Researcher: The target is the CRISPR-associated endoribonuclease Cas2 from Halobacteria.

Target sequence: MQVIVVYDVPAKRTRIYRKLLRRRLEHLQYSVFFGELTAGQVTAMKNEIESELEPTDSIVVFEFDNPHAFDHTTFGDADEPGSRFT

Starting nanobody, numbered sequentially along its chain: QWQLVESGGGLVQAGGSLRLSCTASGFTFSLEDMGWYRQTAGNEREWVAFIRSNGRTSYADSVKGRFTISRDNAKNTVYLQMNSLKPEDTAVYYCAANTDTSFWVFKYNPYWGQGTPVTVSS

A model of the two together, with the target as the first chain:
């Protein structure tokens, strides 16, 4: 299952979600993470998000059943991120 | 029907204290995250304090150290102890039950009480 997570949270709270999401996903830019997860991993990630959520926070999780439903191209940087797809 | 009834608002001088209460019914109170919000005329409601079902708390920076949120699950009640009140704390205070997130969007969507007015005179 391909997953994209986007969050919009106060600056002081971004570290919480960055650490949480890096356990299973790759950091693309700023508040955007992506990767391929099993259904159980998606459930675990959602539970972790819910446990940290505060009234100031907004997190959106996009899920795609096709493991190759999307790809991305990096512009503006000399290097691409590490392993992003499987 | 979810119902939230706030009480304890009133007029108080700067530096004073008030304790707000909110009694809940129509849902399993012990499973819900609860909060307090406030609203001044012409503005949107702003978050003040938040308490999770497990008892963990958080506060807006403007009230941190002065306000304390607590809950009593046996009485289906959430409290806001407000100390060292300032004129800028003058607002209508709303109790909120924060509804669960949807399947793909994680954002609290509060269910509101009717509010209790608080006036802090200088």
């Amino acid at each position: 299952m391909q997953v994209i997570v986007v969050y919009d949270v106060p600056a002081k709270r971004t570290r919480i979600y960055r650490k949480l999401l890096r356990r299973r996903l790759e950091h693309l830019q700023y508040s955007v993470f992506f990767g391929e997860l099993t259904a159980g991993q998606v459930t675990a990630m959602k539970n972790e998000i819910e446990s940290e959520l505060e009234p100031t926070d907004s997190i959106v999780v996009f899920e795609f059943d096709n493991p190759h439903a999307f790809d991305h191209t990096t512009f503006g940087d000399a290097d691409e991120p590490g392993s992003r797809f499987t | 029907q979810w119902q939230l009834v706030e009480s304890g608002g009133g007029l108080v001088q700067a530096g004073g204290s008030l304790r707000l209460s909110c009694t809940a019914s129509g849902f399993t109170f012990s499973l819900e995250d609860m909060g307090w919000y406030r609203q001044t005329a012409g503005n949107e409601r702003e978050w003040v304090a938040f308490i999770r079902s497990n008892g963990r708390t958080s506060y807006a920076d403007s009230v941190k150290g002065r306000f304390t949120i607590s809950r009593d699950n046996a009485k289906n009640t959430v409290y806001l102890q407000m100390n060292s009140l300032k004129p800028e704390d003058t607002a209508v205070y709303y109790c909120a039950a924060n509804t669960d997130t949807s399947f793909w969007v994680f954002k609290y969507n509060p269910y509101w009480g009717q509010g209790t007015p608080v006036t802090v005179s200088s």

Modeller: All the structures and binding outcomes here are computed predictions, not measurements.

Researcher: Does predicted binding go up, go down or stay flat with the binder mutation D100->L?

Modeller: Up. D100, in CDR3, has no steady contact with the target, whereas leucine rests against target E50. Replacing a negative charge near that glutamate with a nonpolar surface probably helps, although binder F103 loses its backbone hydrogen bond to target K46. This variant becomes the reference, the design on which further mutations are built.

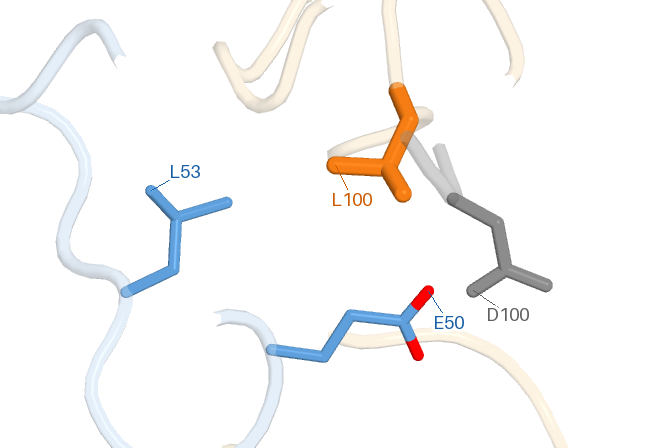
D100->L is shown near target E50 and L53, with the old side chain gray, the new one orange and target residues blue. These views use one predicted model apiece and draw its polar contacts as dashes; the description keeps to bonds found in a majority of the models.

Researcher: Do R56->F and S58->M together reduce affinity?

Modeller: Yes, predicted affinity falls sharply. In the reference's CDR2, R56 hydrogen-bonds to the backbone of target S51, and binder S58 grazes target E54. The variant has no reliable placement, so I can only infer that hydrophobic side chains suit this polar patch poorly. The reference stays.

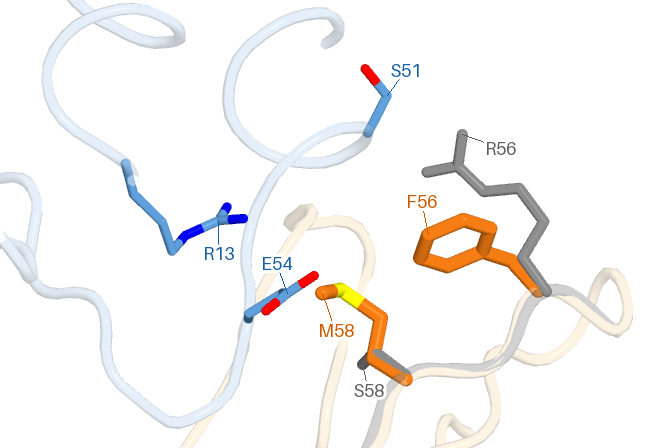
R56->F and S58->M are laid onto the reference pose near target R13, S51 and E54.

Researcher: What is the net effect of W104->I?

Modeller: A loss in predicted binding, so W104 stays. Either residue at this CDR3 position makes a backbone-to-backbone hydrogen bond with target V61, and the contacts do not explain the difference.

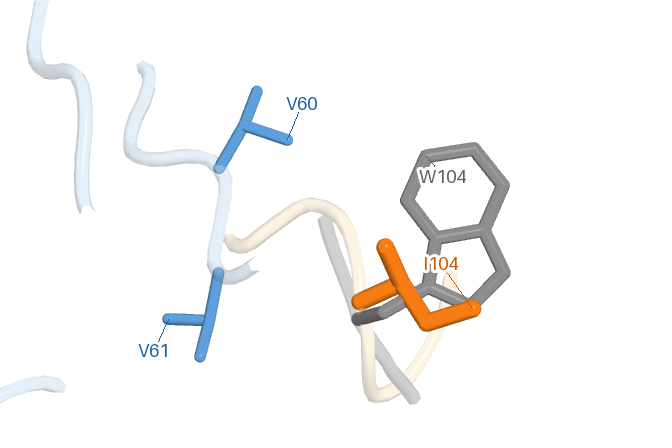
W104->I is shown beside target V60 and V61.

Researcher: Agree or disagree: the variant with F50->H, R56->Y and Y108->E binds better than the reference?

Modeller: Disagree; it is predicted to bind far worse and is set aside. In the reference, F50 in CDR2 touches target P55, R56 bonds to target S51, and Y108 in CDR3 covers target L53, E54 and P55. The variant's pose is uncertain. A glutamate near target E54 could be repelled, but no mutation is isolated.

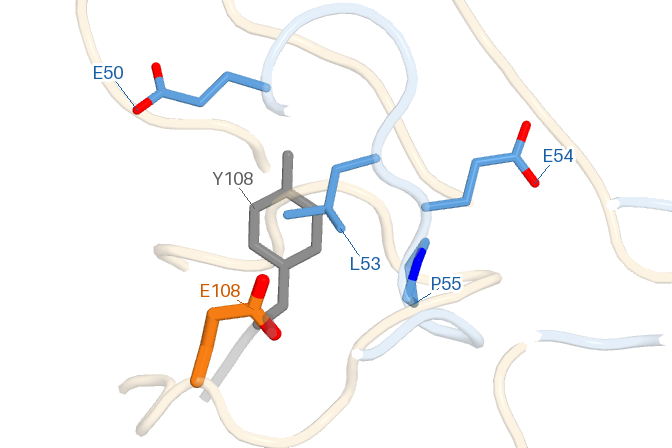
Y108->E is laid onto the reference pose near target E50, L53, E54 and P55.

Researcher: Up, down or flat for F50->Y, F103->R and Y108->D?

Modeller: Far down in predicted binding, so the reference holds. Binder F50 and Y108 normally share target P55, while F103 in CDR3 just brushes target K46. No dependable complex emerges for the variant. An acid at 108 is again a suspect, though the other mutations may contribute.

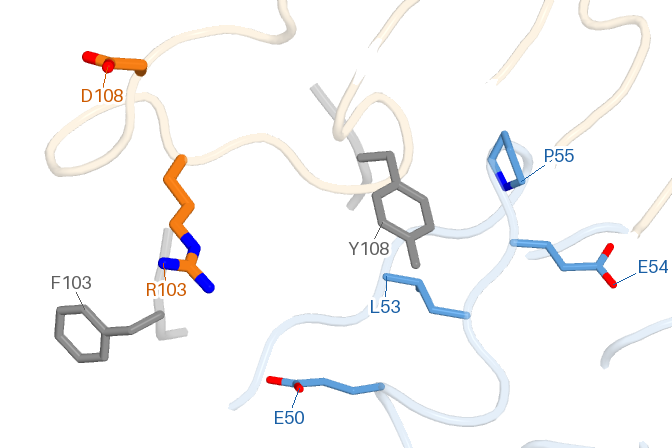
Y108->D and F103->R are laid onto the reference pose near target E50, L53, E54 and P55.

Researcher: Does combining F50->L with R52->K reduce affinity?

Modeller: No, predicted affinity rises greatly, making this the reference. Binder L50 touches target E54 as well as P55. K52, also in CDR2, keeps arginine's hydrogen bonds to the backbone of target E50 and L53 and adds contact with S51. Binder R56 gains a salt bridge to target E54. The smaller side chains may let CDR2 settle closer to this acidic stretch.

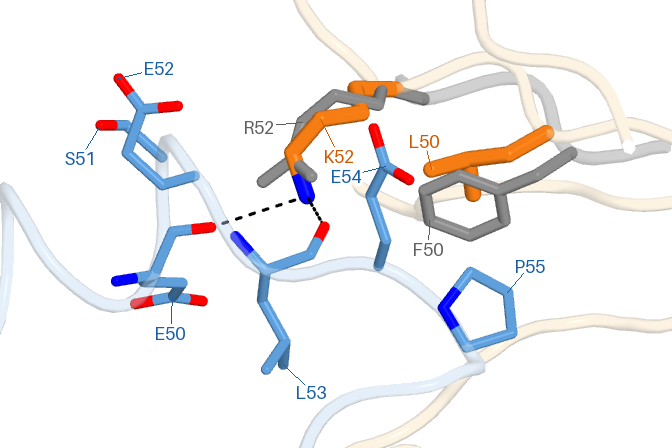
R52->K and F50->L are shown along target residues E50 through P55.

Researcher: What is the net effect of the reversal L50->F alone?

Modeller: A loss in predicted binding. Phenylalanine keeps the contact with target P55 but gives up E54. Leucine is therefore preferred in this setting, perhaps for that extra contact, and it stays.

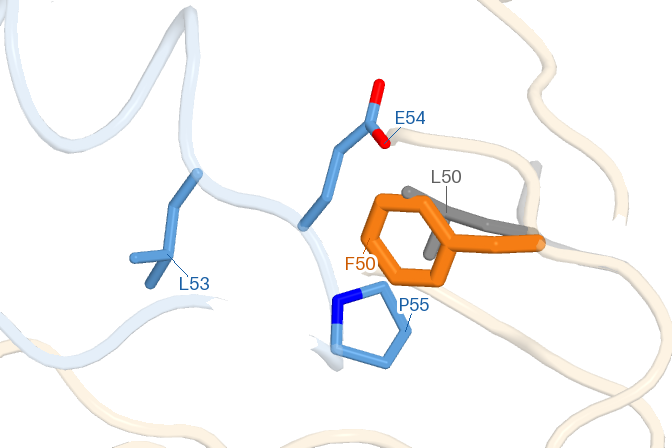
L50->F is shown beside target L53, E54 and P55.

Researcher: Suppose I claim that F103->G with F106->L improves on the reference. Do you agree?

Modeller: No, modelled binding is worse, and neither is kept. In CDR3, F106 nestles among target K46, I49, E50, L53, I59 and V61. Leucine retains only the I49 contact and the backbone hydrogen bond to I59. Glycine loses F103's light touch on target K46, while binder W104 gains contact with target F62. Reduced packing at 106 seems the likelier cause, but the mutations come together.

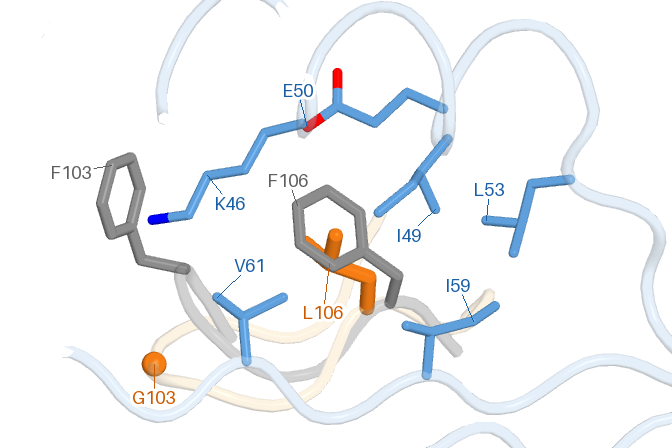
F106->L and F103->G are shown with target K46, I49, E50, L53, I59 and V61.

Researcher: Is binding up, down or flat with L100->F?

Modeller: Down, by prediction, so L100 stays. In this reference leucine only skims target E50 and L53, and phenylalanine presses more fully against both. The added contact does not explain the loss.

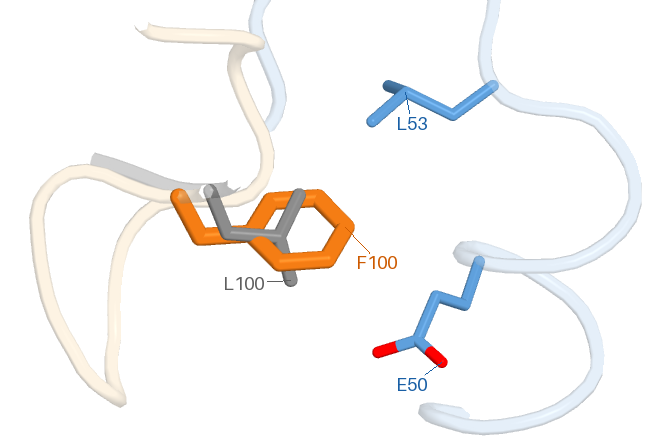
L100->F is shown beside target E50 and L53.

Researcher: Do K52->H, W104->M and V105->M reduce affinity?

Modeller: Yes, expected affinity drops steeply, and the reference stands. There, K52 bonds to the backbone of target E50 and L53, W104 pairs with target V61, and V105 in CDR3 leans on target V60. The variant cannot be placed with confidence. Histidine may lack lysine's reach, and flexible methionines may suit strand pairing less well, but their effects cannot be separated.

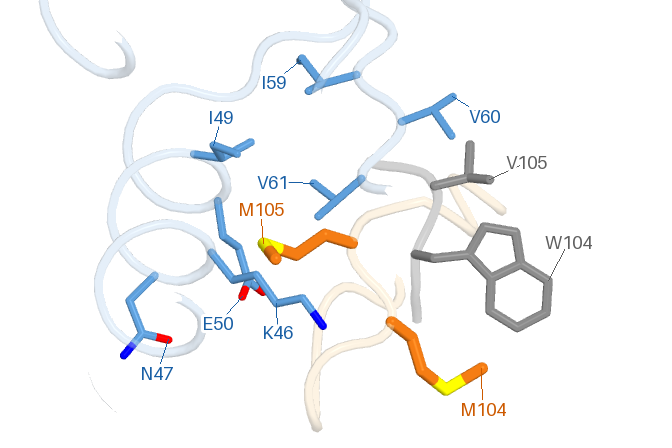
V105->M and W104->M are laid onto the reference pose near target residues including K46, I49, V60 and V61.

Researcher: What is the net effect of L50->F, N98->L and W104->F?

Modeller: A gain in predicted binding, and all three enter the reference. F50 now touches both target E54 and P55, as leucine does. In CDR3, L98 grazes target P55 where asparagine has no steady contact, and F104 keeps the backbone pairing with target V61.

Elsewhere, binder R56 gains a hydrogen bond to the backbone of target L53 as K52 loses its own. Binder L100 settles against target L53, and F103 regains its backbone bond to target K46. Since L50->F alone is unfavorable, the benefit presumably depends on one or both of its companions.

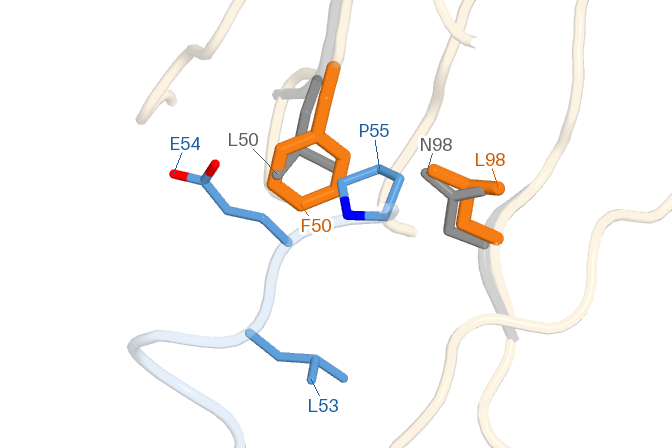
L50->F and N98->L are shown beside target L53, E54 and P55.

Researcher: Agree or disagree: F106->M makes a better binder than the reference?

Modeller: Disagree; it is predicted to bind worse, so F106 stays. Methionine keeps the backbone bond to target I59 and much of the packing but misses target L53 and V61. Binder L100 also loses target L53. A flexible chain probably fills this hydrophobic site less completely than a ring.

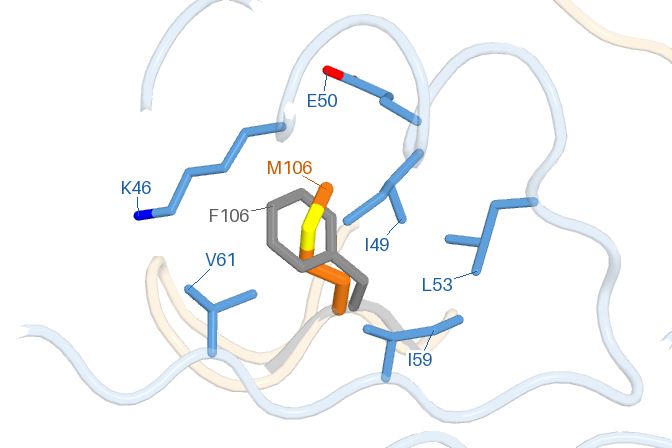
F106->M is shown among target K46, I49, E50, L53, I59 and V61.

Researcher: Up, down or flat for K107->N?

Modeller: Predicted binding goes down, and lysine is retained. Both CDR3 residues lie against target S58, and asparagine adds a hydrogen bond to it. However, binder L100 loses target L53, and F103 loses its bond to target K46. Those losses may outweigh the new bond.

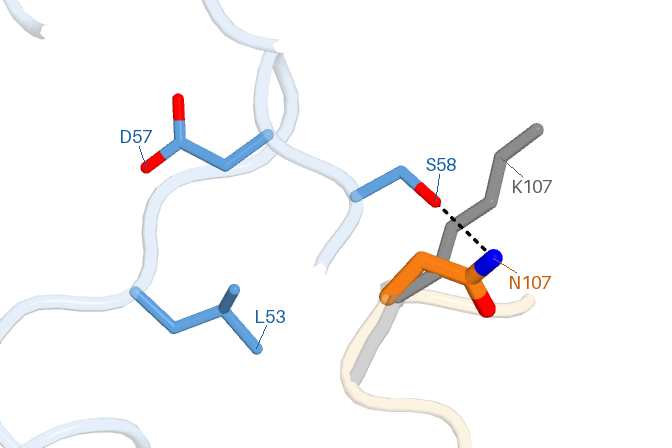
K107->N is shown near target L53, D57 and S58.

Researcher: Does the combination of L98->W, F103->D and Y108->L reduce affinity?

Modeller: Yes, computed affinity is far lower, and none is kept. In the reference, L98 brushes target P55, the F103 backbone bonds to target K46, and Y108 spans target L53 to P55. The variant has no trustworthy pose. Crowding at 98, added negative charge at 103 and loss of the ring at 108 are all possible causes.

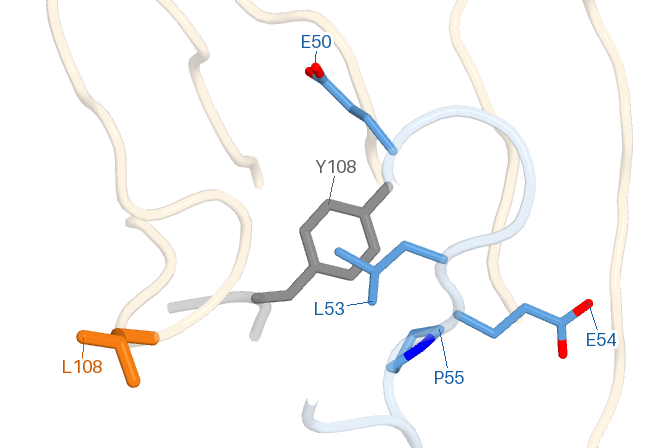
Y108->L is laid onto the reference pose near target E50, L53, E54 and P55.

Researcher: What is the net effect of F50->Y with V105->L?

Modeller: A large loss in predicted binding, leaving the reference unchanged. Tyrosine keeps the contacts with target E54 and P55 and hydrogen-bonds to the backbone of target L53, but binder R56 and L100 both lose their hold on L53. Leucine trades valine's packing against target V60 for glancing contacts with target S58, I59 and V60. Either mutation could disturb the fit, and easing the like-charge approach of binder K64 to target K12 does not compensate.

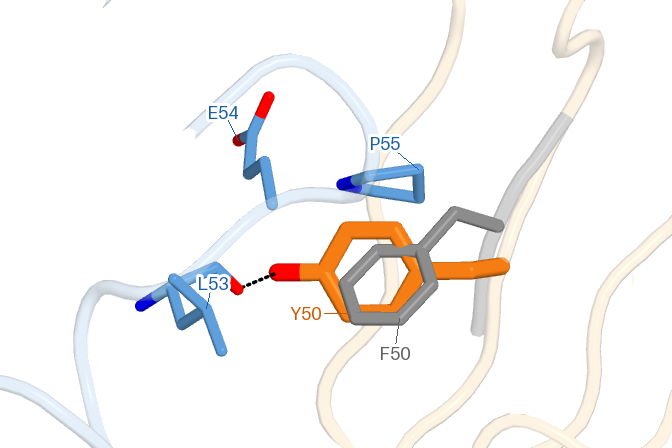
F50->Y is shown beside target L53, E54 and P55.

Researcher: Would you agree that Y108->I binds better than the reference?

Modeller: No, it is predicted to bind far worse, so Y108 stays. Isoleucine still touches target L53, E54 and P55. Yet binder R56 and L100 lose their contacts with target L53, and F103 loses its bond to target K46. This single mutation suggests that tyrosine's shape supports the surrounding interface.

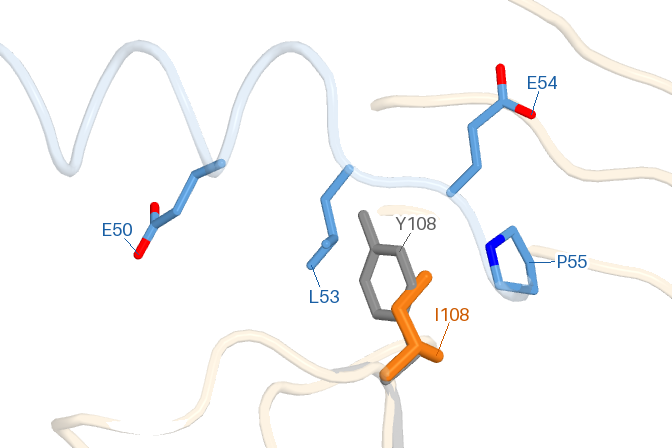
Y108->I is shown beside target E50, L53, E54 and P55.

Researcher: Up, down or flat for F50->I, F103->V and F106->I?

Modeller: Down in modelled binding, so the reference holds. I50 preserves the contacts with target E54 and P55, but V103 loses the bond to target K46. I106 keeps its backbone pairing while losing packing against target E50, I59 and V61. Binder R56 loses its bonds to target L53 and E54, although binder K52 and S58 gain contacts there. Poorer filling at 106 is a plausible contributor.

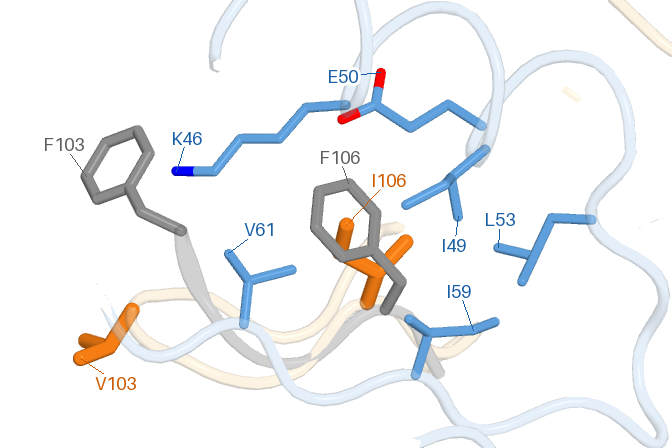
F106->I and F103->V are shown with target K46, I49, E50, L53, I59 and V61.

Researcher: Do V105->I and F106->Q reduce affinity?

Modeller: Yes, predicted affinity falls greatly, and neither is kept. I105 only skims target S58, I59 and V60, where valine sits firmly against V60. Q106 keeps the backbone bond, but its packing shrinks to target I49 and I59. Binder L100 also loses target L53, and F103 its bond to target K46. A polar amide probably suits the hydrophobic site poorly, though I105 may share the blame.

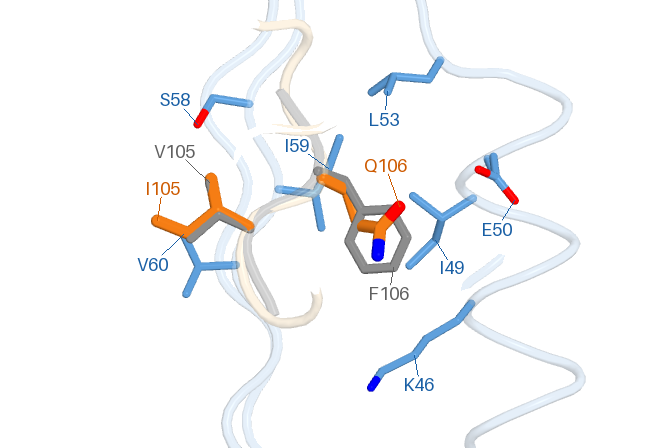
F106->Q and V105->I are shown with target K46, I49, E50, L53, S58, I59 and V60.

Researcher: What is the net effect of F50->Y, S58->R and F103->Y?

Modeller: A large loss in predicted binding. Binder R58 replaces serine's hydrogen bond to target E54 with packing and a salt bridge, and Y50 still touches target E54 and P55. Y103 merely brushes target K46, without the backbone bond. As in the variant pairing F50->Y with V105->L, binder R56 and L100 lose target L53, and K64 is no longer close to target K12. That recurrence casts suspicion on the added hydroxyl at 50 without isolating it.

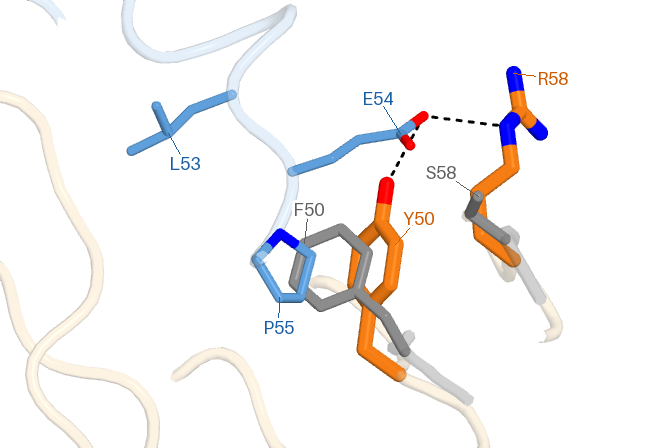
F50->Y and S58->R are shown beside target L53, E54 and P55.

Researcher: Which design is best overall?

Modeller: The current reference, which is predicted to bind far better than the start and has a confidently modelled interface. It carries R52->K, N98->L, D100->L and W104->F, with position 50 back at phenylalanine.

Final sequence: QWQLVESGGGLVQAGGSLRLSCTASGFTFSLEDMGWYRQTAGNEREWVAFIKSNGRTSYADSVKGRFTISRDNAKNTVYLQMNSLKPEDTAVYYCAALTLTSFFVFKYNPYWGQGTPVTVSS

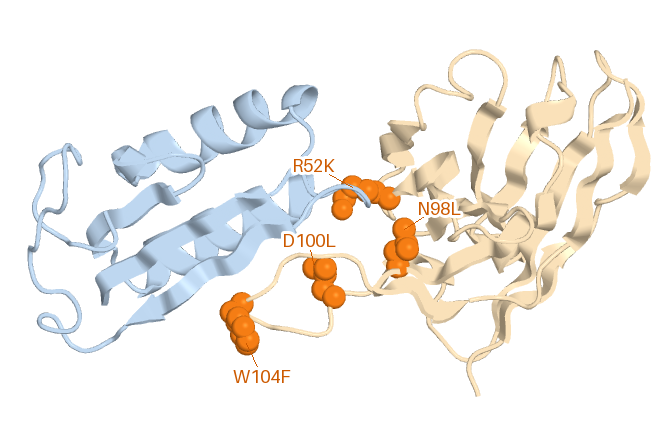
The final complex is shown with the target pale blue, the binder pale orange and side chains that differ from the start as orange spheres.

Researcher: What does this target want from a binder?

Modeller: The predictions favor a CDR3 that pairs its backbone with the target strand at I59 and V61 and sets F106 between that strand and the neighboring helix. They favor an aromatic residue at 104, valine at 105, lysine at 107, and tyrosine at 108 across the target's L53 to P55 loop. At 100, leucine does better than aspartate or phenylalanine.

In CDR2, they favor the hydrogen-bond donors K52, R56 and S58 facing the target's exposed backbone and E54. Position 50 suits leucine or phenylalanine, depending on the other mutations, and joins framework W47 against target P55.

They argue against smaller or polar replacements for F106 and against losing Y108. Every variant with tyrosine at 50 or a larger residue at 105 also fares poorly, though always alongside other mutations. An added hydrogen bond or salt bridge is no guarantee of better predicted binding, particularly when contacts around target L53 are lost with it.